Target: a putative DNA-binding protein from Bacteroidales

Target sequence: MAKLKYKLVKRKLNIGAQKGKEVYIAQPVNLGKIGFEDFVKEMSDGSTVDAADVKAVLSRLHTVISRLTERGFSVECGELGTFRASFGSKSVENVKSFNVTDIRPAKIIFTPKPAFKNSLRSTGFEEFTPIA

Starting minibinder sequence: SSREEEIRETRELIREFQEALAIINRILRDFAAREGELSEEERGAQAFFKILKSIAENLIRFLRGLL

Predicted complex (target, then binder):
Amino acid sequence: MAKLKYKLVKRKLNIGAQKGKEVYIAQPVNLGKIGFEDFVKEMSDGSTVDAADVKAVLSRLHTVISRLTERGFSVECGELGTFRASFGSKSVENVKSFNVTDIRPAKIIFTPKPAFKNSLRSTGFEEFTPIA
Amino acid sequence: SSREEEIRETRELIREFQEALAIINRILRDFAAREGELSEEERGAQAFFKILKSIAENLIRFLRGLL
Repeated sequence: MAKLKYKLVKRKLNIGAQKGKEVYIAQPVNLGKIGFEDFVKEMSDGSTVDAADVKAVLSRLHTVISRLTERGFSVECGELGTFRASFGSKSVENVKSFNVTDIRPAKIIFTPKPAFKNSLRSTGFEEFTPIA
Repeated sequence: SSREEEIRETRELIREFQEALAIINRILRDFAAREGELSEEERGAQAFFKILKSIAENLIRFLRGLL
């Protein structure tokens, strides 16, 4: 069973009753990025699936999701979860002081379905040990 | 108008997904013809395209409802 990797890092507490105390905290270790071309290659190698078809389908999916989120829709992608646009704003004391530029740039938010998130709850953790 | 522009965009998005769905269906038909002979990699690809098919069909249905 695969395990998520962590490393222990030391930090100094800046606030609270224990201010100035040095403690250790686990920090996630990202094992790397599987690039798009490598992902496409994995889908097409050893099969009848053409790499161009993979790219065409994923490009059209991205287009539709992007356009729908830009229109303000939440886009449910089956068992994976939901994409939506989200943004914050600077506050103003008076409605007359508000300017649309007070709105912060929008972001895409992905919310996994509970079943997708629950698969991680059974995943263990292990300390990262670089090879050699 | 704004409404005319939204309808045009919606039709374009339906077309985009119909084209993607056609590719997906061709791939899945080829896998179905070889069921039981698929490699581990091909089984992974099959599962992935089945998810994409469901997404495309649902979103096309939603988009048509906006017209």

All structures and effects on binding described here are computed predictions, not measurements.

## Trial 1

With the starting design as the template, what does R34M/L63V do to the binder?

Prediction: Predicted binding is weaker. R34, in the binder's first helix, only grazes target T48, while L63, in the second, rests on target L68. The shorter valine may not reach as far, but the variant cannot be placed reliably on the target, so its contacts are unknown.

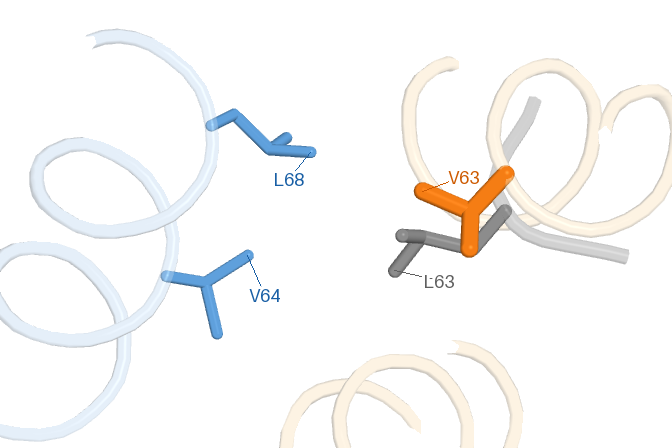
L63V near target V64 and L68, with the old side chain gray, the new one orange and target residues blue. The close-ups each come from a single predicted structure, whose polar contacts are dashed; some don't hold up in repeat predictions, and the text doesn't count them.

## Trial 2

How does E19Y/I27L/L63F, spanning both helices, compare with the template?

Prediction: This is a predicted loss, with no dependable model of the complex. In the template, E19 forms a salt bridge with target R60, I27 meets target V49, and L63 meets target L68. The mutations remove a charge and reshape two hydrophobic side chains, and any of them could be responsible.

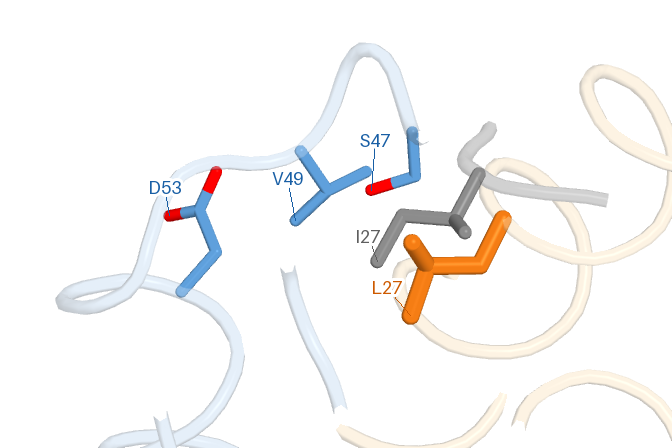
I27L beside target S47, V49 and D53.

## Trial 3

What follows from I23L in the first helix?

Prediction: Predicted binding is reduced. Binder I23 lies against target D53 and V57, and with leucine the binding mode becomes uncertain. Since the two side chains are equal in size, the position of the branch probably matters here.

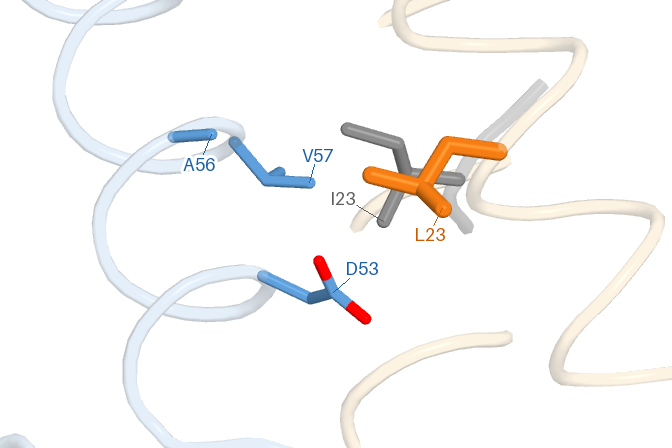
I23L with target D53, A56 and V57.

## Trial 4

E12W/F17Y/A45M enlarges three side chains. What is the result?

Prediction: Predicted binding weakens, and no reliable arrangement emerges. Binder E12 has no steady partner and A45 only brushes target M43, but F17 sits on target L61 and V64. A hydroxyl may suit that nonpolar patch poorly, though the added bulk elsewhere could also contribute.

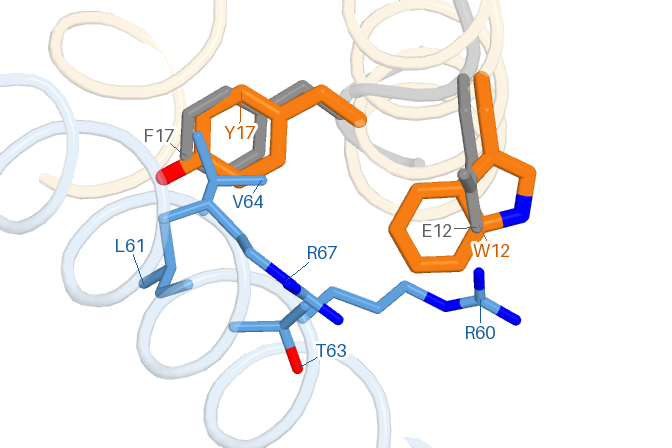
F17Y and E12W near target R60, L61, T63, V64 and R67.

## Trial 5

What does F31Y, late in the first helix, do?

Prediction: It brings a predicted loss. Binder F31 leans on target V49, whereas the tyrosine variant has no trustworthy placement. The only addition is a hydroxyl, which may lack room or a hydrogen-bond partner beside this target loop.

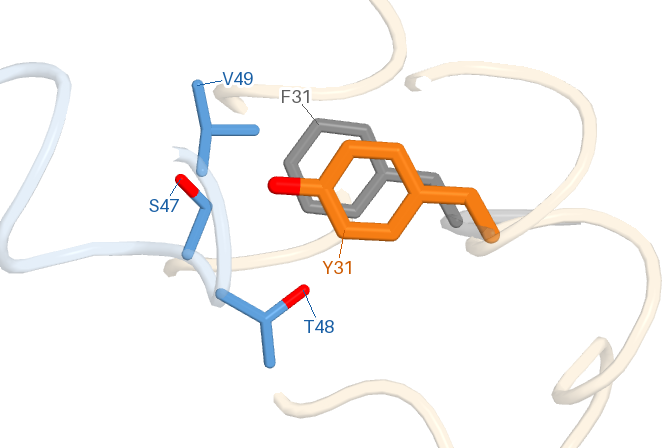
F31Y beside target S47, T48 and V49.

## Trial 6

How does the template respond to E9Q/E16R/L59V?

Prediction: Predicted binding is weaker, and the new contacts are unresolved. Binder E9 and E16 form salt bridges with target R67 and R60, and L59 touches target V75. Neutralizing one acid and reversing the other's charge plausibly spoils the match with these arginines, although the smaller valine may share the blame.

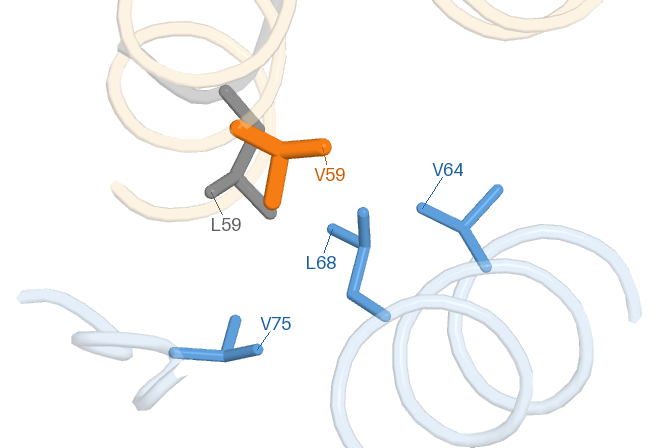
L59V among target V64, L68 and V75.

## Trial 7

E41K reverses a charge in the second helix. What happens?

Prediction: Predicted binding is much stronger. Binder E41 hardly reaches target D45, whereas the lysine lies against target E42 and hydrogen-bonds to the backbone of target D45. A positive side chain probably suits this acidic patch better than a negative one. This variant becomes the template.

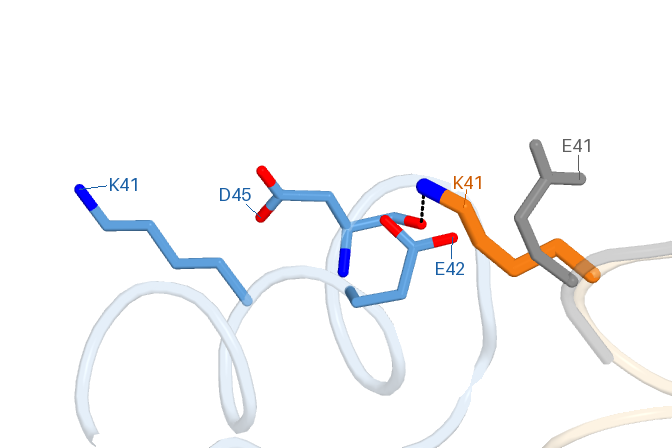
Binder mutation E41K near the target's own K41, E42 and D45.

## Trial 8

What comes of F17K/F49P, one mutation in each helix?

Prediction: The result is a large predicted loss, without a credible bound structure. Binder F17 contacts target R60, L61 and V64, and F49 contacts target V49 and V54. Lysine brings a positive charge to a largely nonpolar site beside an arginine, and proline may distort the second helix. Either could explain the loss.

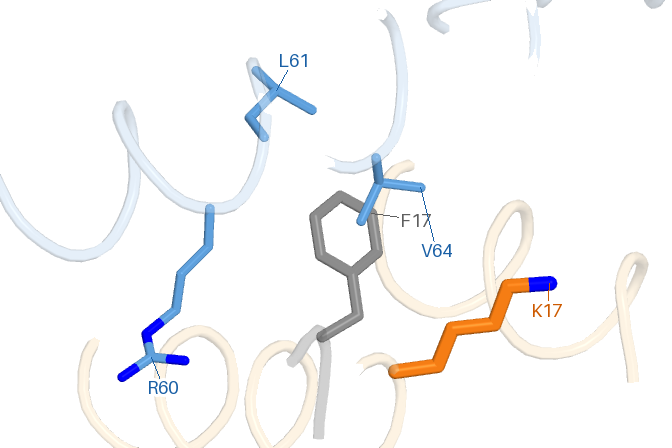
F17K laid onto the earlier design's pose, with target R60, L61 and V64.

## Trial 9

How does E19D/A45G/F48I fare?

Prediction: Predicted binding is greatly reduced, and the binder's position is uncertain. In the template, E19 pairs with target R60, A45 skims target M43 and V49, and F48 rests on target F39 and M43. All three side chains shrink, and aspartate and glycine favor helices less, so the cost may lie in the fold as well as the contacts.

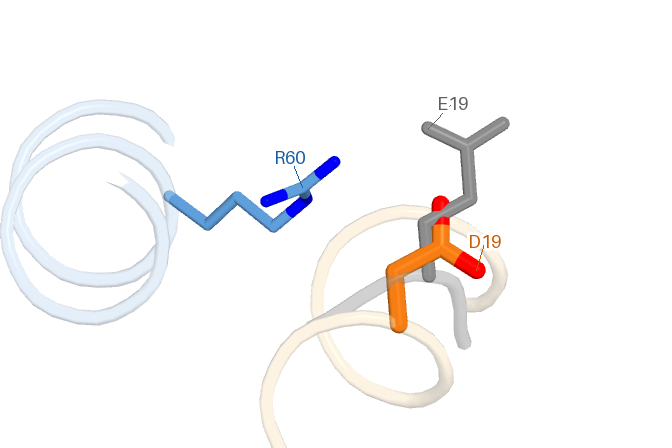
E19D beside target R60.

## Trial 10

What is the effect of F17A/E19P/F48N?

Prediction: Predicted binding is improved. Where binder F17 engaged target R60, L61 and V64, alanine only grazes V64. Binder P19 still touches target R60 but has no salt bridge, and N48 gives up target F39 and M43. Elsewhere, binder L59 leaves target V75, while E16 gains packing against target R60, T63 and V64.

The first helix may settle differently without the ring, but the contacts do not clearly explain the gain, and no single mutation can be credited. All three enter the template.

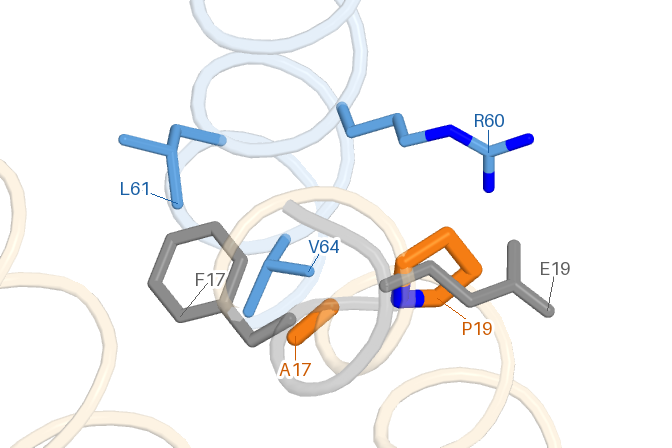
F17A and E19P with target R60, L61 and V64.

## Trial 11

What does L63F do alone, near the end of the second helix?

Prediction: Predicted binding is far weaker. Binder L63 fits against target L68, but phenylalanine leaves no convincing complex. Both residues are hydrophobic, which suggests that the ring's size or shape is the difficulty.

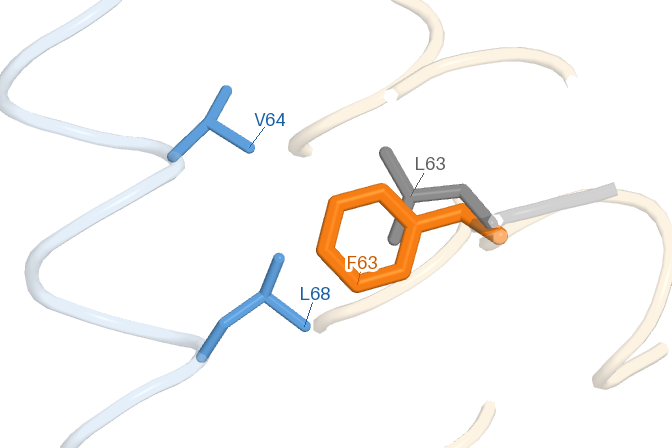
L63F overlaid on the earlier design's pose, near target V64 and L68.

## Trial 12

How does E42V/L52D/L63M, all in the second helix, compare?

Prediction: A large predicted loss follows, with no reliable placement. Binder E42 meets target S47, L63 meets target L68, and L52 lightly touches target M43, V57, L58 and L61. Burying an aspartate among those nonpolar residues is probably costly, though its effect is not isolated.

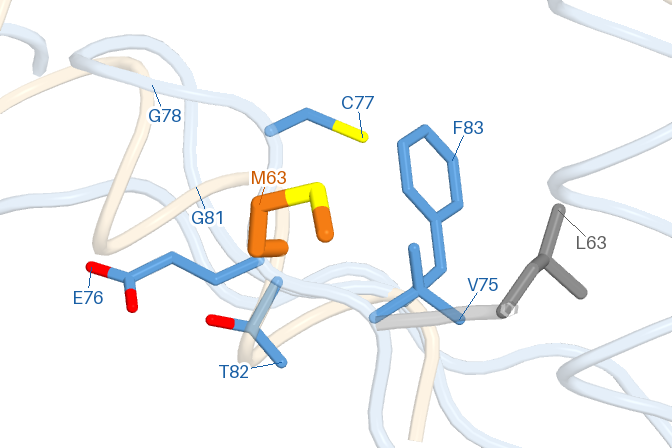
L63M laid onto the earlier design's pose, with target residues including V75, E76, C77 and F83.

## Trial 13

What happens with T10I/E16Q/F31M along the first helix?

Prediction: Predicted binding is sharply reduced. Binder I10 cannot make threonine's hydrogen bond to target R71. Binder Q16 keeps a backbone hydrogen bond with target R60 but loses the salt bridge and the packing against target R60, T63 and V64. Binder M31 scarcely reaches target V49, where phenylalanine rested. New contacts from binder E6 to target R71 and binder F49 to target V54 apparently fail to compensate.

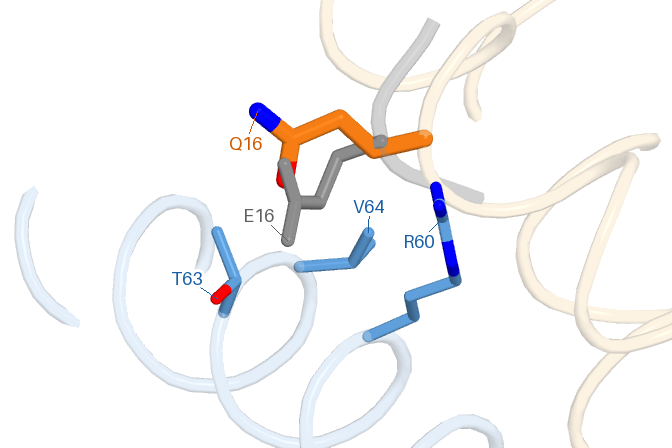
E16Q with target R60, T63 and V64.

## Trial 14

What does E6Q/I24R in the first helix bring?

Prediction: It gives a large predicted loss and an unresolved binding mode. Binder E6 only brushes target R71, while I24 sits on target V57. Putting a long, charged arginine into that hydrophobic contact seems the likelier cause, although neither mutation is tested alone.

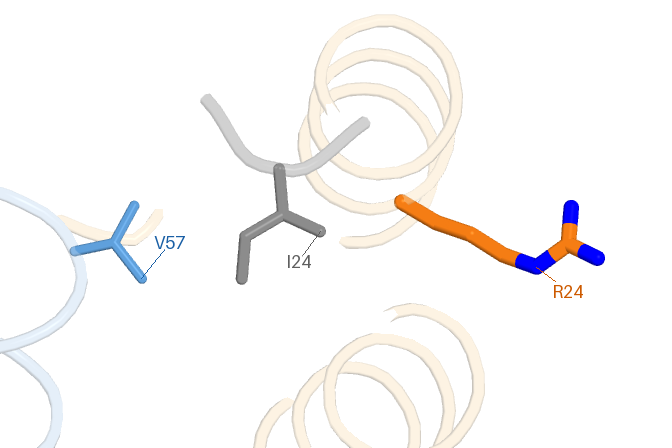
I24R overlaid on the earlier design's pose, beside target V57.

## Trial 15

A45I/I55A enlarges one side chain in the second helix and trims another. What results?

Prediction: Predicted binding is stronger. Binder A45 barely reached target M43, but isoleucine nestles against both M43 and S44, and binder A55 retains the contact with target C77. Binder I51 now meets target L80, and S54 touches target E79 and hydrogen-bonds to its backbone, while a salt bridge between binder K41 and target D45 is lost.

Together, the mutations may fill a gap at one site and let the helix approach more closely at another. Both join the template.

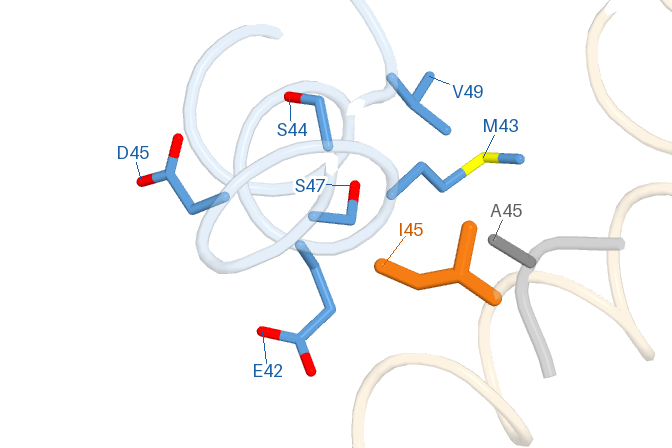
A45I among target E42, M43, S44, D45, S47 and V49.

## Trial 16

How does I23Y in the first helix fare?

Prediction: Predicted binding is much weaker. Tyrosine keeps isoleucine's contacts with target D53 and V57 and adds target A56, but packing is lost between binder A20 and target V57, and between binder S54 and target E79. The ring may nudge the binder out of position. Together with I23L, this suggests a site sensitive to shape.

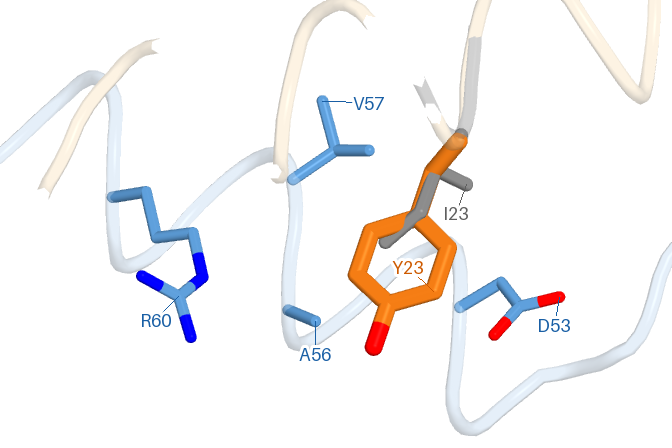
I23Y with target D53, A56, V57 and R60.

## Trial 17

P19E restores a starting residue in the first helix. What is the outcome?

Prediction: Predicted binding is essentially unchanged. Like proline, glutamate touches target R60, and it adds a salt bridge. Binder A20 gains target L61, but L13 loses target L68, and E16 loses its packing and backbone hydrogen bond with target R60. These changes may cancel, and the template keeps P19.

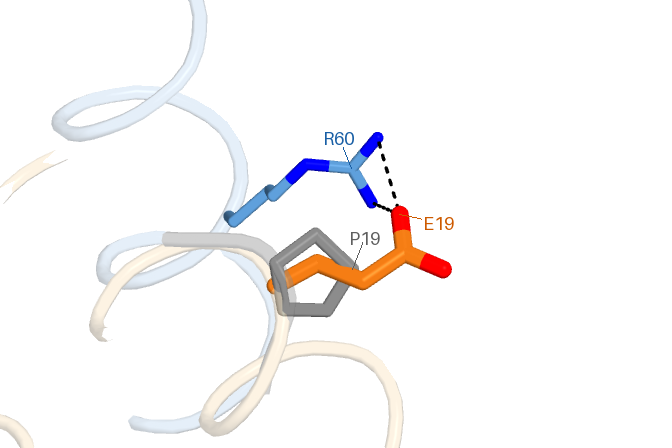
P19E beside target R60.

## Trial 18

What follows from F31M/I51T, one mutation in each helix?

Prediction: The predicted loss is large, and the complex cannot be modelled with confidence. Binder F31 rests on target V49, and I51 on target E79 and L80. Losing the ring and making position 51 smaller and more polar may loosen both loop contacts. F31M also appears in trial 13, but never alone.

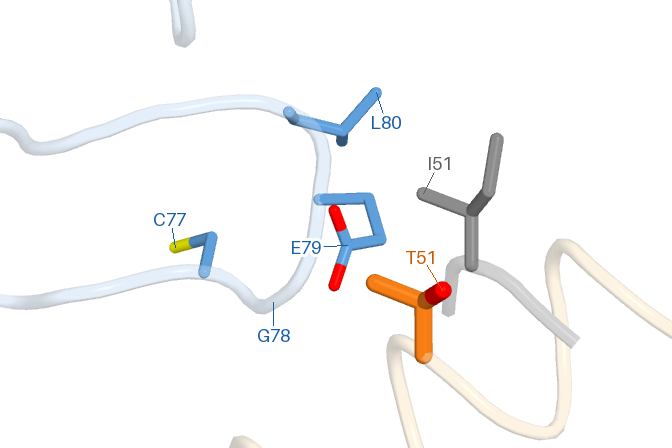
I51T near target C77, G78, E79 and L80.

## Trial 19

What does A17L in the first helix do?

Prediction: Predicted binding stays about the same. Leucine rests against target V64, which alanine only grazes, while binder L59 trades target V64 and I65 for C77. The added packing may be offset by that shift, and the template keeps A17.

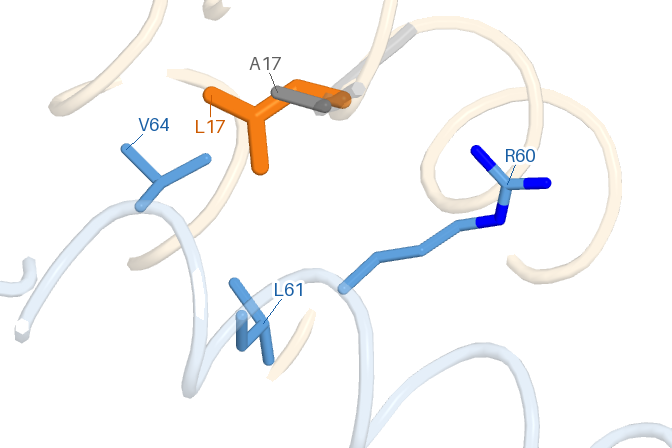
A17L with target R60, L61 and V64.

## The best design and what the target wants

The best design comes from trial 15 and carries F17A/E19P/E41K/A45I/F48N/I55A. Its predicted binding is far stronger than that of the start, and its interface is modelled with confidence.

Final sequence: SSREEEIRETRELIREAQPALAIINRILRDFAAREGELSEKERGIQANFKILKSAAENLIRFLRGLL

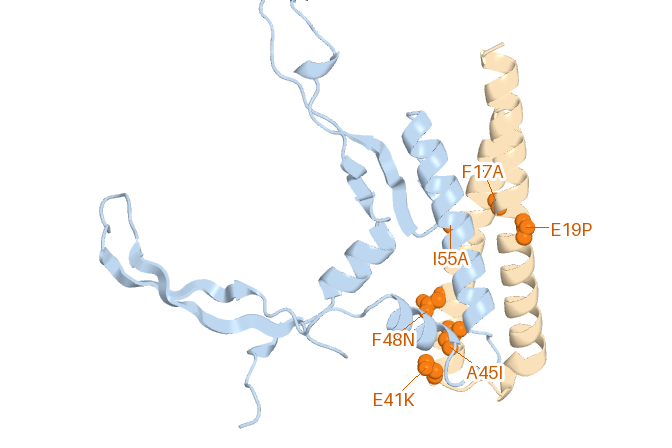
The final complex, with the target pale blue, the binder pale orange and side chains that differ from the start as orange spheres.

Along the binder's first helix, the predictions favor polar partners for the target's charges: E9 and T10 for R71, E16 for R60, and R26 for D53. Hydrophobic packing accompanies them, with binder L13 on target V64 and L68, binder A20, I23 and I24 on target V57, and binder I27 and F31 on target V49. Binder position 17 accepts alanine or leucine, and position 19 proline or glutamate.

Along the second helix, the clearest predicted preference is for lysine at 41, facing target E42 and D45. Isoleucine at 45 and alanine at 55 are favored as a pair. Binder F49, I51, L59, F62, L63 and L66 supply hydrophobic contacts, while S54 and N58 hydrogen-bond to the target backbone at E79 and E76.

The predictions disfavor leucine or tyrosine at binder position 23, tyrosine at 31, glutamate at 41 and phenylalanine at 63. Less certainly, because these mutations came in combination, they argue against removing the acid at 16, placing charges at 17, 24 or 52, and putting glycine at 45 or proline at 49.